Researcher: What surface does the binder cover on this DUF4267 domain-containing protein from Coniochaeta? The binder is an 84-residue minibinder.

Target: MPYLQPSTWRILGLSVGAGYAGFGVWMALFPRHAAKTIFGYEGPESTEAGKMVSLLHQLLGSRDLTLAATIFIFLYRRQEKAAGMVIVSGTTLCYADAIGIYVRRGFAPALQLFTGASIWAAVGFGLMSSTTERVIKVT

Starting binder: DELAKIAEEYMKLEAEADVVYDEMEDLSDEADEVEEAEASGEDPGVIDYRKGEIAKKLKVIMAKIDDLVERRKELDRRDAEARA

The two are predicted to dock like this:
């Protein structure tokens, strides 16, 4: 019986999912630290604006955790094309984040995120193009 | 048998990846639970402890993923050499 080979892109997709989970945990559980570090918020936490920034980062974290869970479910169930579609679609969020980072922190940190998002998109397209999982036919 | 050994190592990596996928899904669920508990007003000391434990688990899992990625690259190299 011929042997099925694992997809190279499936393991790389795990790294992308971990990235979303990492941002999700950061923003959901440590929203004040994330707001300062990622987006350059320097305002006091006790103001209404600071409280709203924290709430919005918690909501953003829930978004990223949901994306991570979706990616992991598809990869766990060997649905590499579906995982790739989620990853490619999700890079629109990353590019929007890069614009926000540019406005708040300038060019260099925005370029870092843009570059990372582009690498993640490449992994997503690789997963969408994956043909490494085969059903072995005996004729 | 180098090709047979490479095939066995690919299977081992896939099995380890499946465990990591499951661990990450569970961690994401745990993070959501802690966020909900914080919003419900549970003891801040317990919440801070749980957040710290989640961060530790995440670092361990990310190190496992980095290891899997590096081991896969080496297997791909060995596979290419074995087929040359």
């Amino acid at each position: 019986m011929p042997y099925l080979q694992p997809s190279t892109w499936r393991i790389l997709g795990l790294s992308v999912g971990a990235g979303y989970a990492g941002f999700g945990v950061w923003m959901a559980l440590f929203p004040r630290h994330a707001a300062k570090t990622i987006f350059g918020y320097e305002g006091p936490e006790s103001t209404e604006a600071g409280k709203m920034v924290s709430l919005l980062h918690q909501l953003l974290g829930s978004r990223d955790l949901t994306l991570a869970a979706t990616i992991f479910i598809f990869l766990y169930r060997r649905q590499e094309k579906a995982a790739g579609m989620v990853i490619v679609s999700g890079t629109t969020l990353c590019y929007a984040d890069a614009i926000g980072i540019y406005v708040r922190r300038g060019f260099a940190p925005a370029l870092q995120l843009f570059t990372g998002a582009s690498i993640w998109a490449a992994v997503g397209f690789g997963l969408m193009s994956s043909t490494t999982e085969r059903v072995i036919k005996v004729t | 048998d180098e090709l047979a050994k490479i095939a066995e190592e690919y299977m081992k990596l896939e099995a380890e990846a499946d465990v990591v996928y499951d661990e990450m899904e569970d961690l994401s669920d745990e993070a959501d639970e802690v966020e909900e508990a914080e919003a419900s007003g549970e003891d801040p000391g317990v919440i801070d402890y749980r957040k710290g434990e989640i961060a530790k688990k995440l670092k361990v899992i990310m190190a496992k993923i980095d290891d899997l990625v590096e081991r896969r690259k080496e297997l791909d190299r060995r596979d290419a050499e074995a087929r040359a």

Modeller: Its two helices lie across a largely helical, hydrophobic face, with target Arg10 and Arg78 toward one end and Leu29 and Phe30 toward the other. All structures and binding outcomes here are computed, not measured. Each variant alters the best binder so far, called the template.

Researcher: Take Ala31Thr/Glu35Ser, in the first helix. Ala31 grazes target Val25, Leu29 and Leu65, while Glu35 hydrogen-bonds to target Ser62.

Modeller: Predicted binding is improved, and this becomes the template. Thr31 settles against all three hydrophobic residues, while Ser35 gives up the hydrogen bond. Threonine's extra bulk may fill a gap, though either change could be responsible.

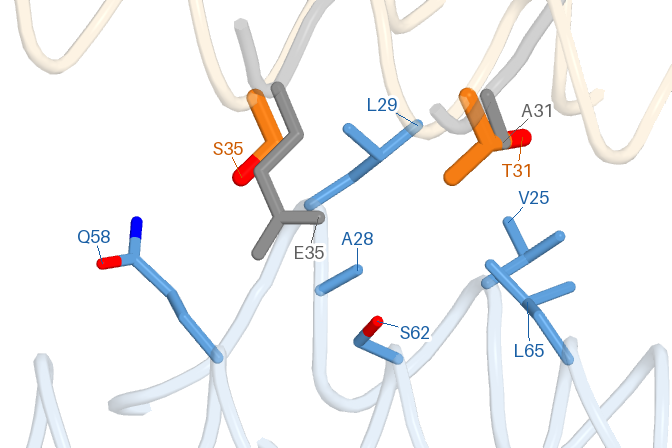
Ala31Thr/Glu35Ser near target Val25, Leu29, Ser62 and Leu65, with old side chains gray, new ones orange and target residues blue. These views use one predicted model apiece and draw its polar contacts as dashes; the text counts only contacts that most of the models share.

Researcher: What about Ala4Asn/Tyr10Arg/Glu14Lys/Tyr21Phe? Ala4 brushes target Val138, Tyr10 hydrogen-bonds to target Gln5, Glu14 pairs with target Arg10 and Arg78, and Tyr21 contacts target Arg10, Leu14, Leu75 and Tyr76.

Modeller: The predicted effect is strongly negative, with no reliable binding pose. Lys14 would put a positive charge beside two arginines, a plausible cause among the four changes.

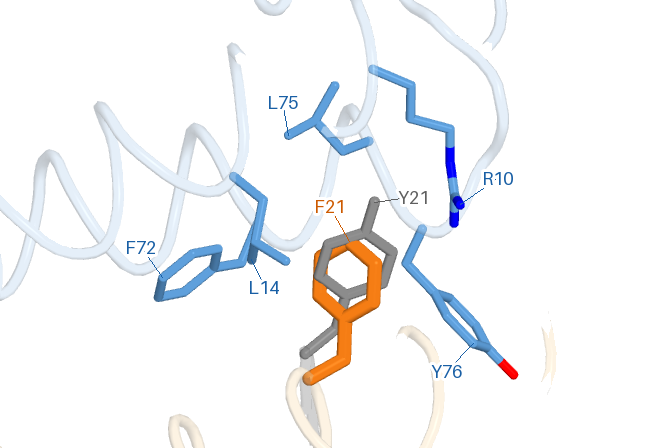
Tyr21Phe beside target Arg10, Leu14, Phe72, Leu75 and Tyr76.

Researcher: And Val20Tyr/Lys51Ser? Val20 rests on target Leu14. Lys51, in the second helix, lies against target Leu29 and Phe30 and hydrogen-bonds to the Leu29 backbone.

Modeller: Predicted binding is sharply reduced, and the binder's placement is uncertain. Serine is probably too short to replace lysine's contacts, and tyrosine may crowd the interface.

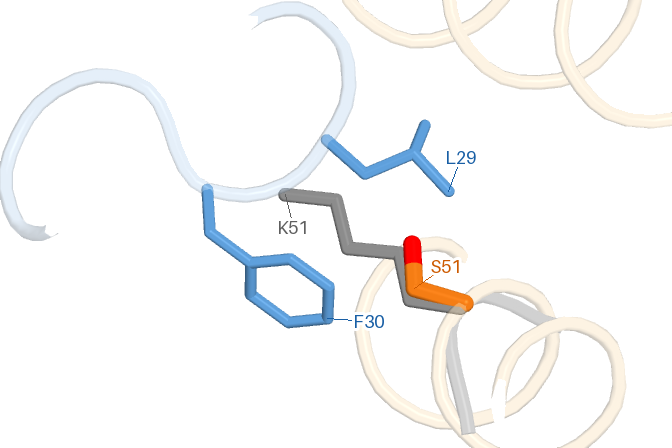
Lys51Ser laid onto the template's pose, near target Leu29 and Phe30.

Researcher: Consider Glu25Trp/Val34Leu/Leu58Asn/Arg83Leu. Glu25 has no stable partner, Val34 touches target Leu29, Leu58 touches target Val25, and Arg83 skims target Ile136 and Lys137.

Modeller: The modelled interaction gets much weaker, without a dependable pose. One possible cost is putting polar Asn58 against a hydrophobic patch.

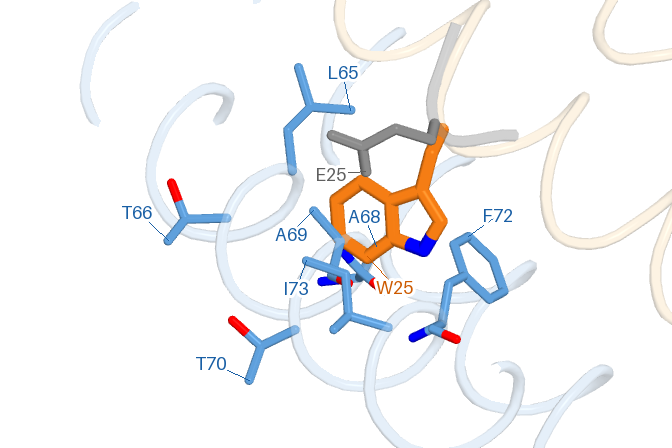
Glu25Trp laid onto the template's pose, near target Ala69, Phe72 and Ile73.

Researcher: How does Tyr21Thr/Ser28Ala fare? Tyr21 hydrogen-bonds to target Arg10 and leans on Leu14, Leu75 and Tyr76 there. Ser28 just reaches target Leu65.

Modeller: The predicted effect is positive, so both changes stay. Thr21 meets target Phe72 and Tyr76, and Ala28 still only grazes Leu65. Binder Met24 and Glu25 gain contacts, suggesting that removing the ring lets the helix sit closer. Alanine may also stabilize that helix.

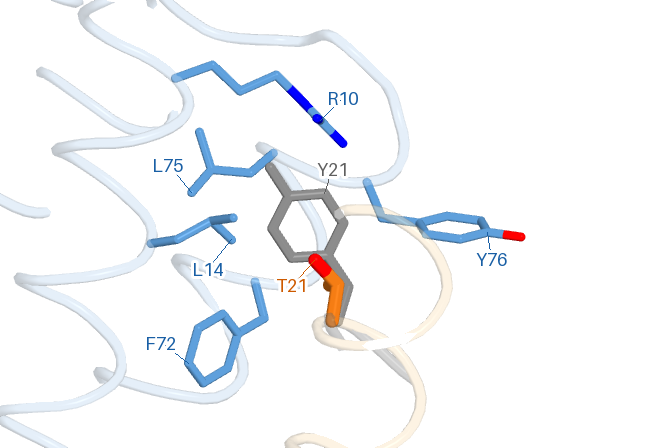
Tyr21Thr among target Arg10, Leu14, Phe72, Leu75 and Tyr76.

Researcher: What of Leu58Phe/Leu68Val? Leu58 sits on target Gly22 and Val25, and Leu68 has no consistent contact.

Modeller: Predicted binding is reduced, so the template stands. Phe58 covers target Ala21 and Gly22, and Val68 reaches target Ile11, but binder residues 54 and 58 both lose target Val25. That may matter, though neither change can be singled out.

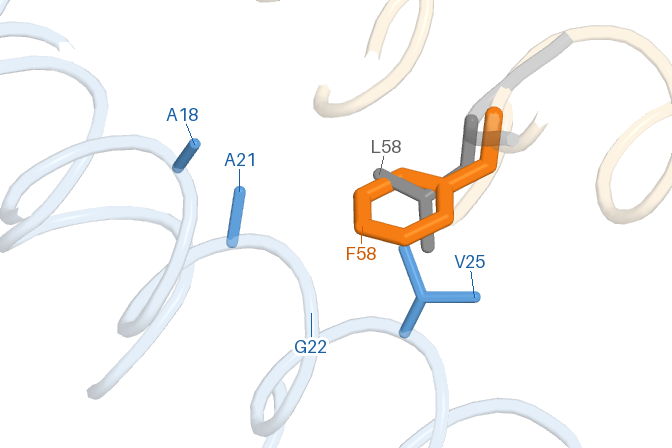
Leu58Phe over target Ala18, Ala21, Gly22 and Val25.

Researcher: Take Glu25Tyr/Leu58Phe/Val69Arg/Arg72Tyr. Glu25 now touches target Ala69, Phe72 and Ile73, and Leu58 is as before. Val69 grazes target Ile11 and Ser15, while Arg72 hydrogen-bonds to target Thr8 and the nearby backbone.

Modeller: The modelled interaction gets stronger, and all four enter the template. Tyr25 keeps the same neighbours, Phe58 covers target Ala21 and Gly22, and Tyr72 lies on target Ser7 and Ile11. Arg69 runs along target Ile11 and Leu12 and hydrogen-bonds to Ser15, which plausibly suits its long stem and polar tip. Phe58 has now accompanied both a loss and a gain, so its own effect is unclear.

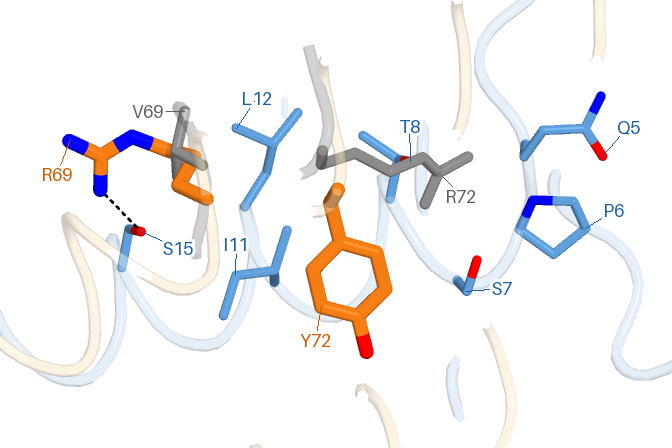
Arg72Tyr and Val69Arg beside target Ser7, Thr8, Ile11, Leu12 and Ser15.

Researcher: And Asp18Glu/Phe58Tyr? Asp18 touches target Tyr76 and forms a salt bridge with target Arg78. Phe58 covers target Ala21 and Gly22.

Modeller: Predicted binding is essentially unchanged, and neither is adopted. Tyr58 adds a hydrogen bond to the backbone of target Ala18, while Glu18 loses the salt bridge. The two may cancel.

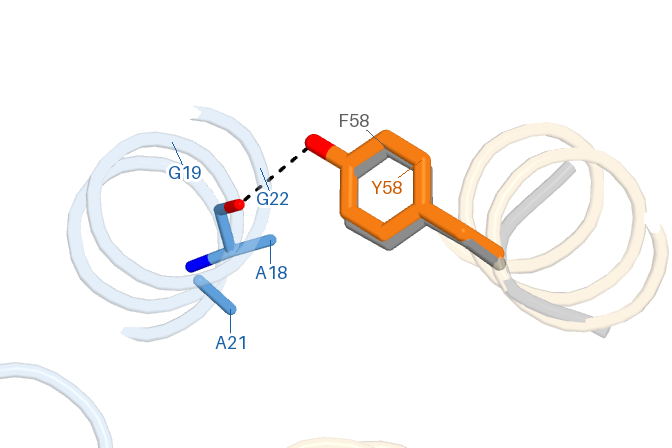
Phe58Tyr beside target Ala18, Gly19, Ala21 and Gly22.

Researcher: What happens with Glu14Pro/Ile65Gln? Glu14 pairs with target Arg10, Arg78 and Arg134, and Ile65 rests on target Leu14 and Ser15.

Modeller: There is a large negative predicted effect, and no trustworthy pose. Proline removes the charge and tends to break helices, while glutamine makes a hydrophobic contact polar. Either could be enough.

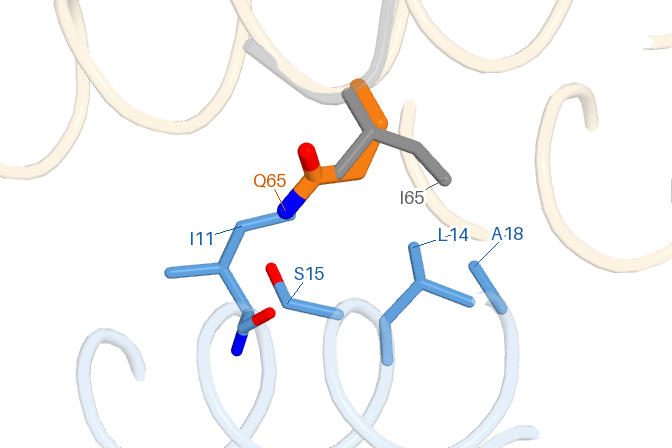
Ile65Gln laid onto the template's pose, near target Ile11, Leu14, Ser15 and Ala18.

Researcher: How about Asp22Ala/Ala39Leu? Neither first-helix residue makes a lasting target contact.

Modeller: Predicted binding is improved, making this the template. Leu39 reaches target Gln58, which also gains a hydrogen bond from binder Ser35, and Ala22 lightly touches target Tyr76. Extending the interface may help, as may replacing aspartate with helix-favoring alanine.

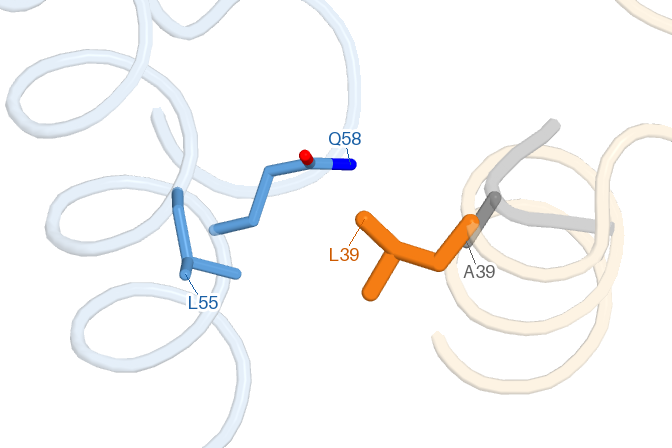
Ala39Leu near target Leu55 and Gln58.

Researcher: Consider Asp18Glu/Val34Phe/Ile54Phe/Ile65Met. Asp18 pairs with target Arg10 and Arg78. Val34 touches target Leu29, Ile54 target Val25 and Leu29, and Ile65 target Leu14.

Modeller: The modelled interaction gets far weaker, leaving the pose unresolved. Glu18 was tolerated earlier, so suspicion falls on the others, particularly two rings that could crowd target Leu29.

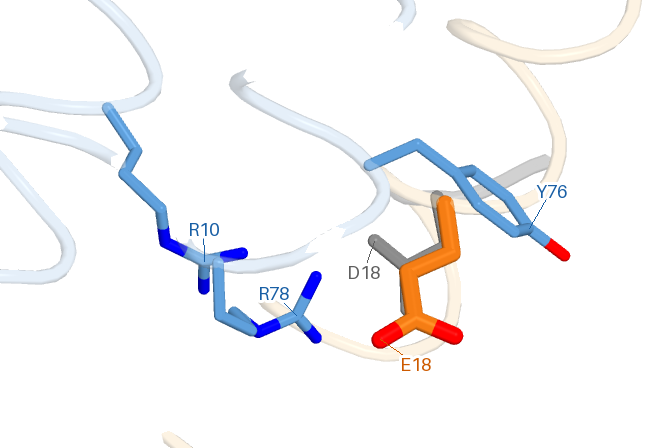
Asp18Glu laid onto the template's pose, near target Arg10, Tyr76 and Arg78.

Researcher: What of Glu38Tyr/Lys51Trp? Glu38 hydrogen-bonds to target Gln58, and Lys51 still holds target Leu29 and Phe30.

Modeller: Predicted binding is greatly reduced, with no convincing placement. Both small and bulky replacements for Lys51 now accompany losses, suggesting its reach and backbone hydrogen bond matter, though each came with another change.

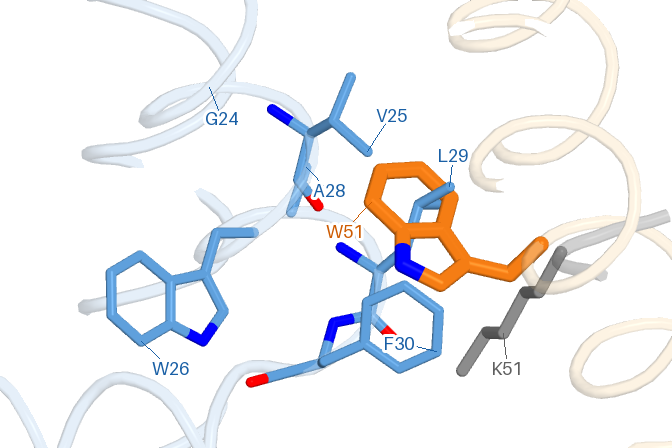
Lys51Trp laid onto the template's pose, near target Val25, Trp26, Leu29 and Phe30.

Researcher: And Glu14Val/Ser35Lys/Phe58Tyr/Leu68Tyr? On the target, Glu14 pairs with Arg10, Ser35 hydrogen-bonds to Gln58, Phe58 covers Ala21 and Gly22, and Leu68 now touches Ile11.

Modeller: The predicted effect is heavily negative, and no firm pose emerges. Tyr58 was tolerated before. Losing Glu14's charge is again a candidate, although larger residues at binder positions 35 and 68 could also interfere.

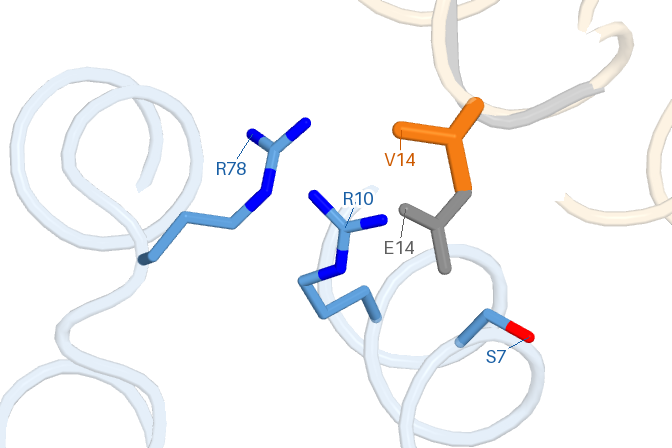
Glu14Val laid onto the template's pose, near target Ser7, Arg10 and Arg78.

Researcher: How does Ser35Met/Tyr72Glu fare? Ser35 bonds to target Gln58, and Tyr72 lies across target Ser7, Thr8 and Ile11.

Modeller: The modelled interaction stays about level, so the template remains. Met35 touches target Ala28, Gln58 and Ser62, while Glu72 hydrogen-bonds to target Thr8 and keeps Ile11. Both sites seem able to trade packing against hydrogen bonding.

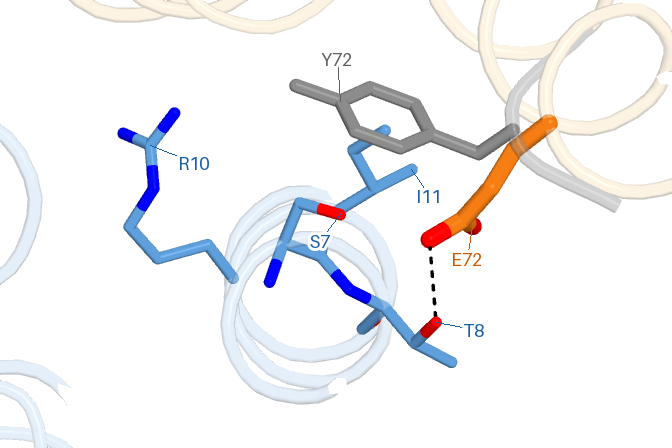
Tyr72Glu beside target Ser7, Thr8, Arg10 and Ile11.

Researcher: Take Tyr25Gln/Ala28Val. Tyr25 rests on target Ala69, Phe72 and Ile73, and Ala28 grazes target Leu65.

Modeller: Predicted binding is about unchanged, and neither is kept. Gln25 loses Ile73 while Val28 meets Leu65 more fully, perhaps offsetting it. Hydrogen bonds to target Ser62 and Gln58 also disappear.

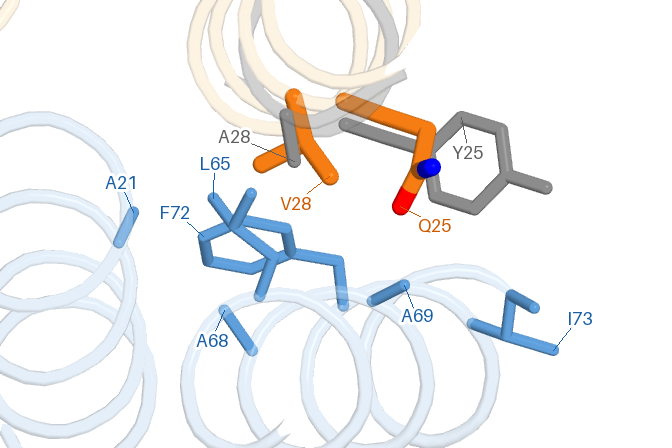
Tyr25Gln and Ala28Val near target Leu65, Ala69, Phe72 and Ile73.

Researcher: What about Tyr10Arg/Tyr72Arg? Tyr10 touches target Gln5, and Tyr72 covers target Ser7, Thr8 and Ile11.

Modeller: The predicted effect is neutral, leaving the template in place. The arginines retain those contacts except Ser7. Binder position 72 apparently accepts several long side chains, and Tyr10Arg alone is unlikely to explain the earlier loss that included it.

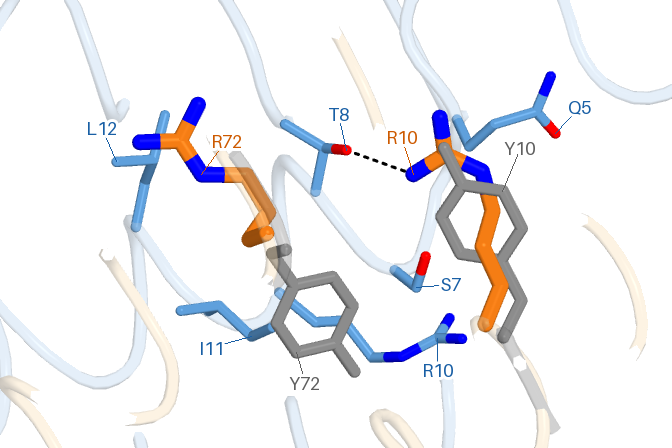
Tyr72Arg and Tyr10Arg near target Gln5, Ser7, Thr8 and Ile11.

Researcher: And Met24Ile/Ile65Tyr? Met24 sits among target Ala18, Ala21 and Phe72, and Ile65 touches target Leu14.

Modeller: The modelled interaction gets much weaker. Ile24 keeps the same partners and Tyr65 adds target Ala18, but binder Thr21, Tyr25 and Ile54 each lose a contact. A branched residue and a bulky ring may prop the surfaces apart.

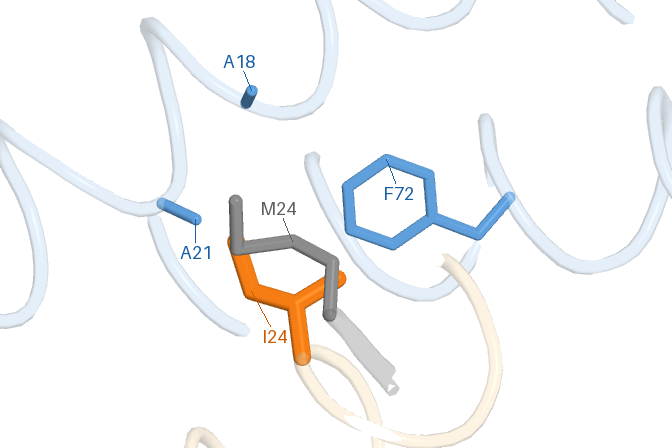
Met24Ile among target Ala18, Ala21 and Phe72.

Researcher: Which design is best overall?

Modeller: The template carrying Tyr21Thr/Asp22Ala/Glu25Tyr/Ser28Ala/Ala31Thr/Glu35Ser/Ala39Leu/Leu58Phe/Val69Arg/Arg72Tyr. Its predicted binding is greatly improved over the start, with a confidently modelled interface.

Final binder: DELAKIAEEYMKLEAEADVVTAEMYDLADETDEVSEAELSGEDPGVIDYRKGEIAKKFKVIMAKIDDLRERYKELDRRDAEARA

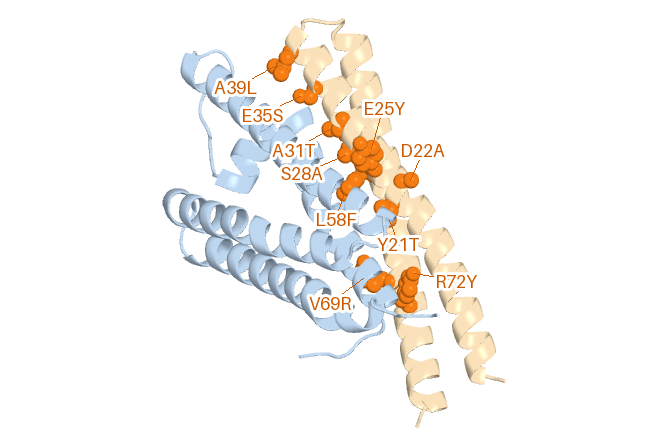
The final complex, with the target pale blue, the binder pale orange and side chains that differ from the start as orange spheres.

Researcher: So what does this target want from a binder?

Modeller: The predictions favor a closely fitted hydrophobic centre. Binder Thr21, Met24 and Tyr25 surround target Phe72, Phe58 covers target Ala21 and Gly22, and Ile65 meets target Leu14. Compact Thr31, Val34 and Ile54 gather around target Leu29.

Around that centre, they favor acidic binder residues at 14 and 18 facing the target's arginines, Lys51 reaching the backbone of target Leu29, Arg69 spanning target Ile11 and Ser15, and Leu39 beside target Gln58. Binder positions 10, 25, 35 and 72 allow some variety.

They disfavor replacing Glu14, Lys51 or Ile65, enlarging Val34 or Ile54, and putting a small polar residue at 58. Since every variant combines changes, these preferences for single positions remain inferences.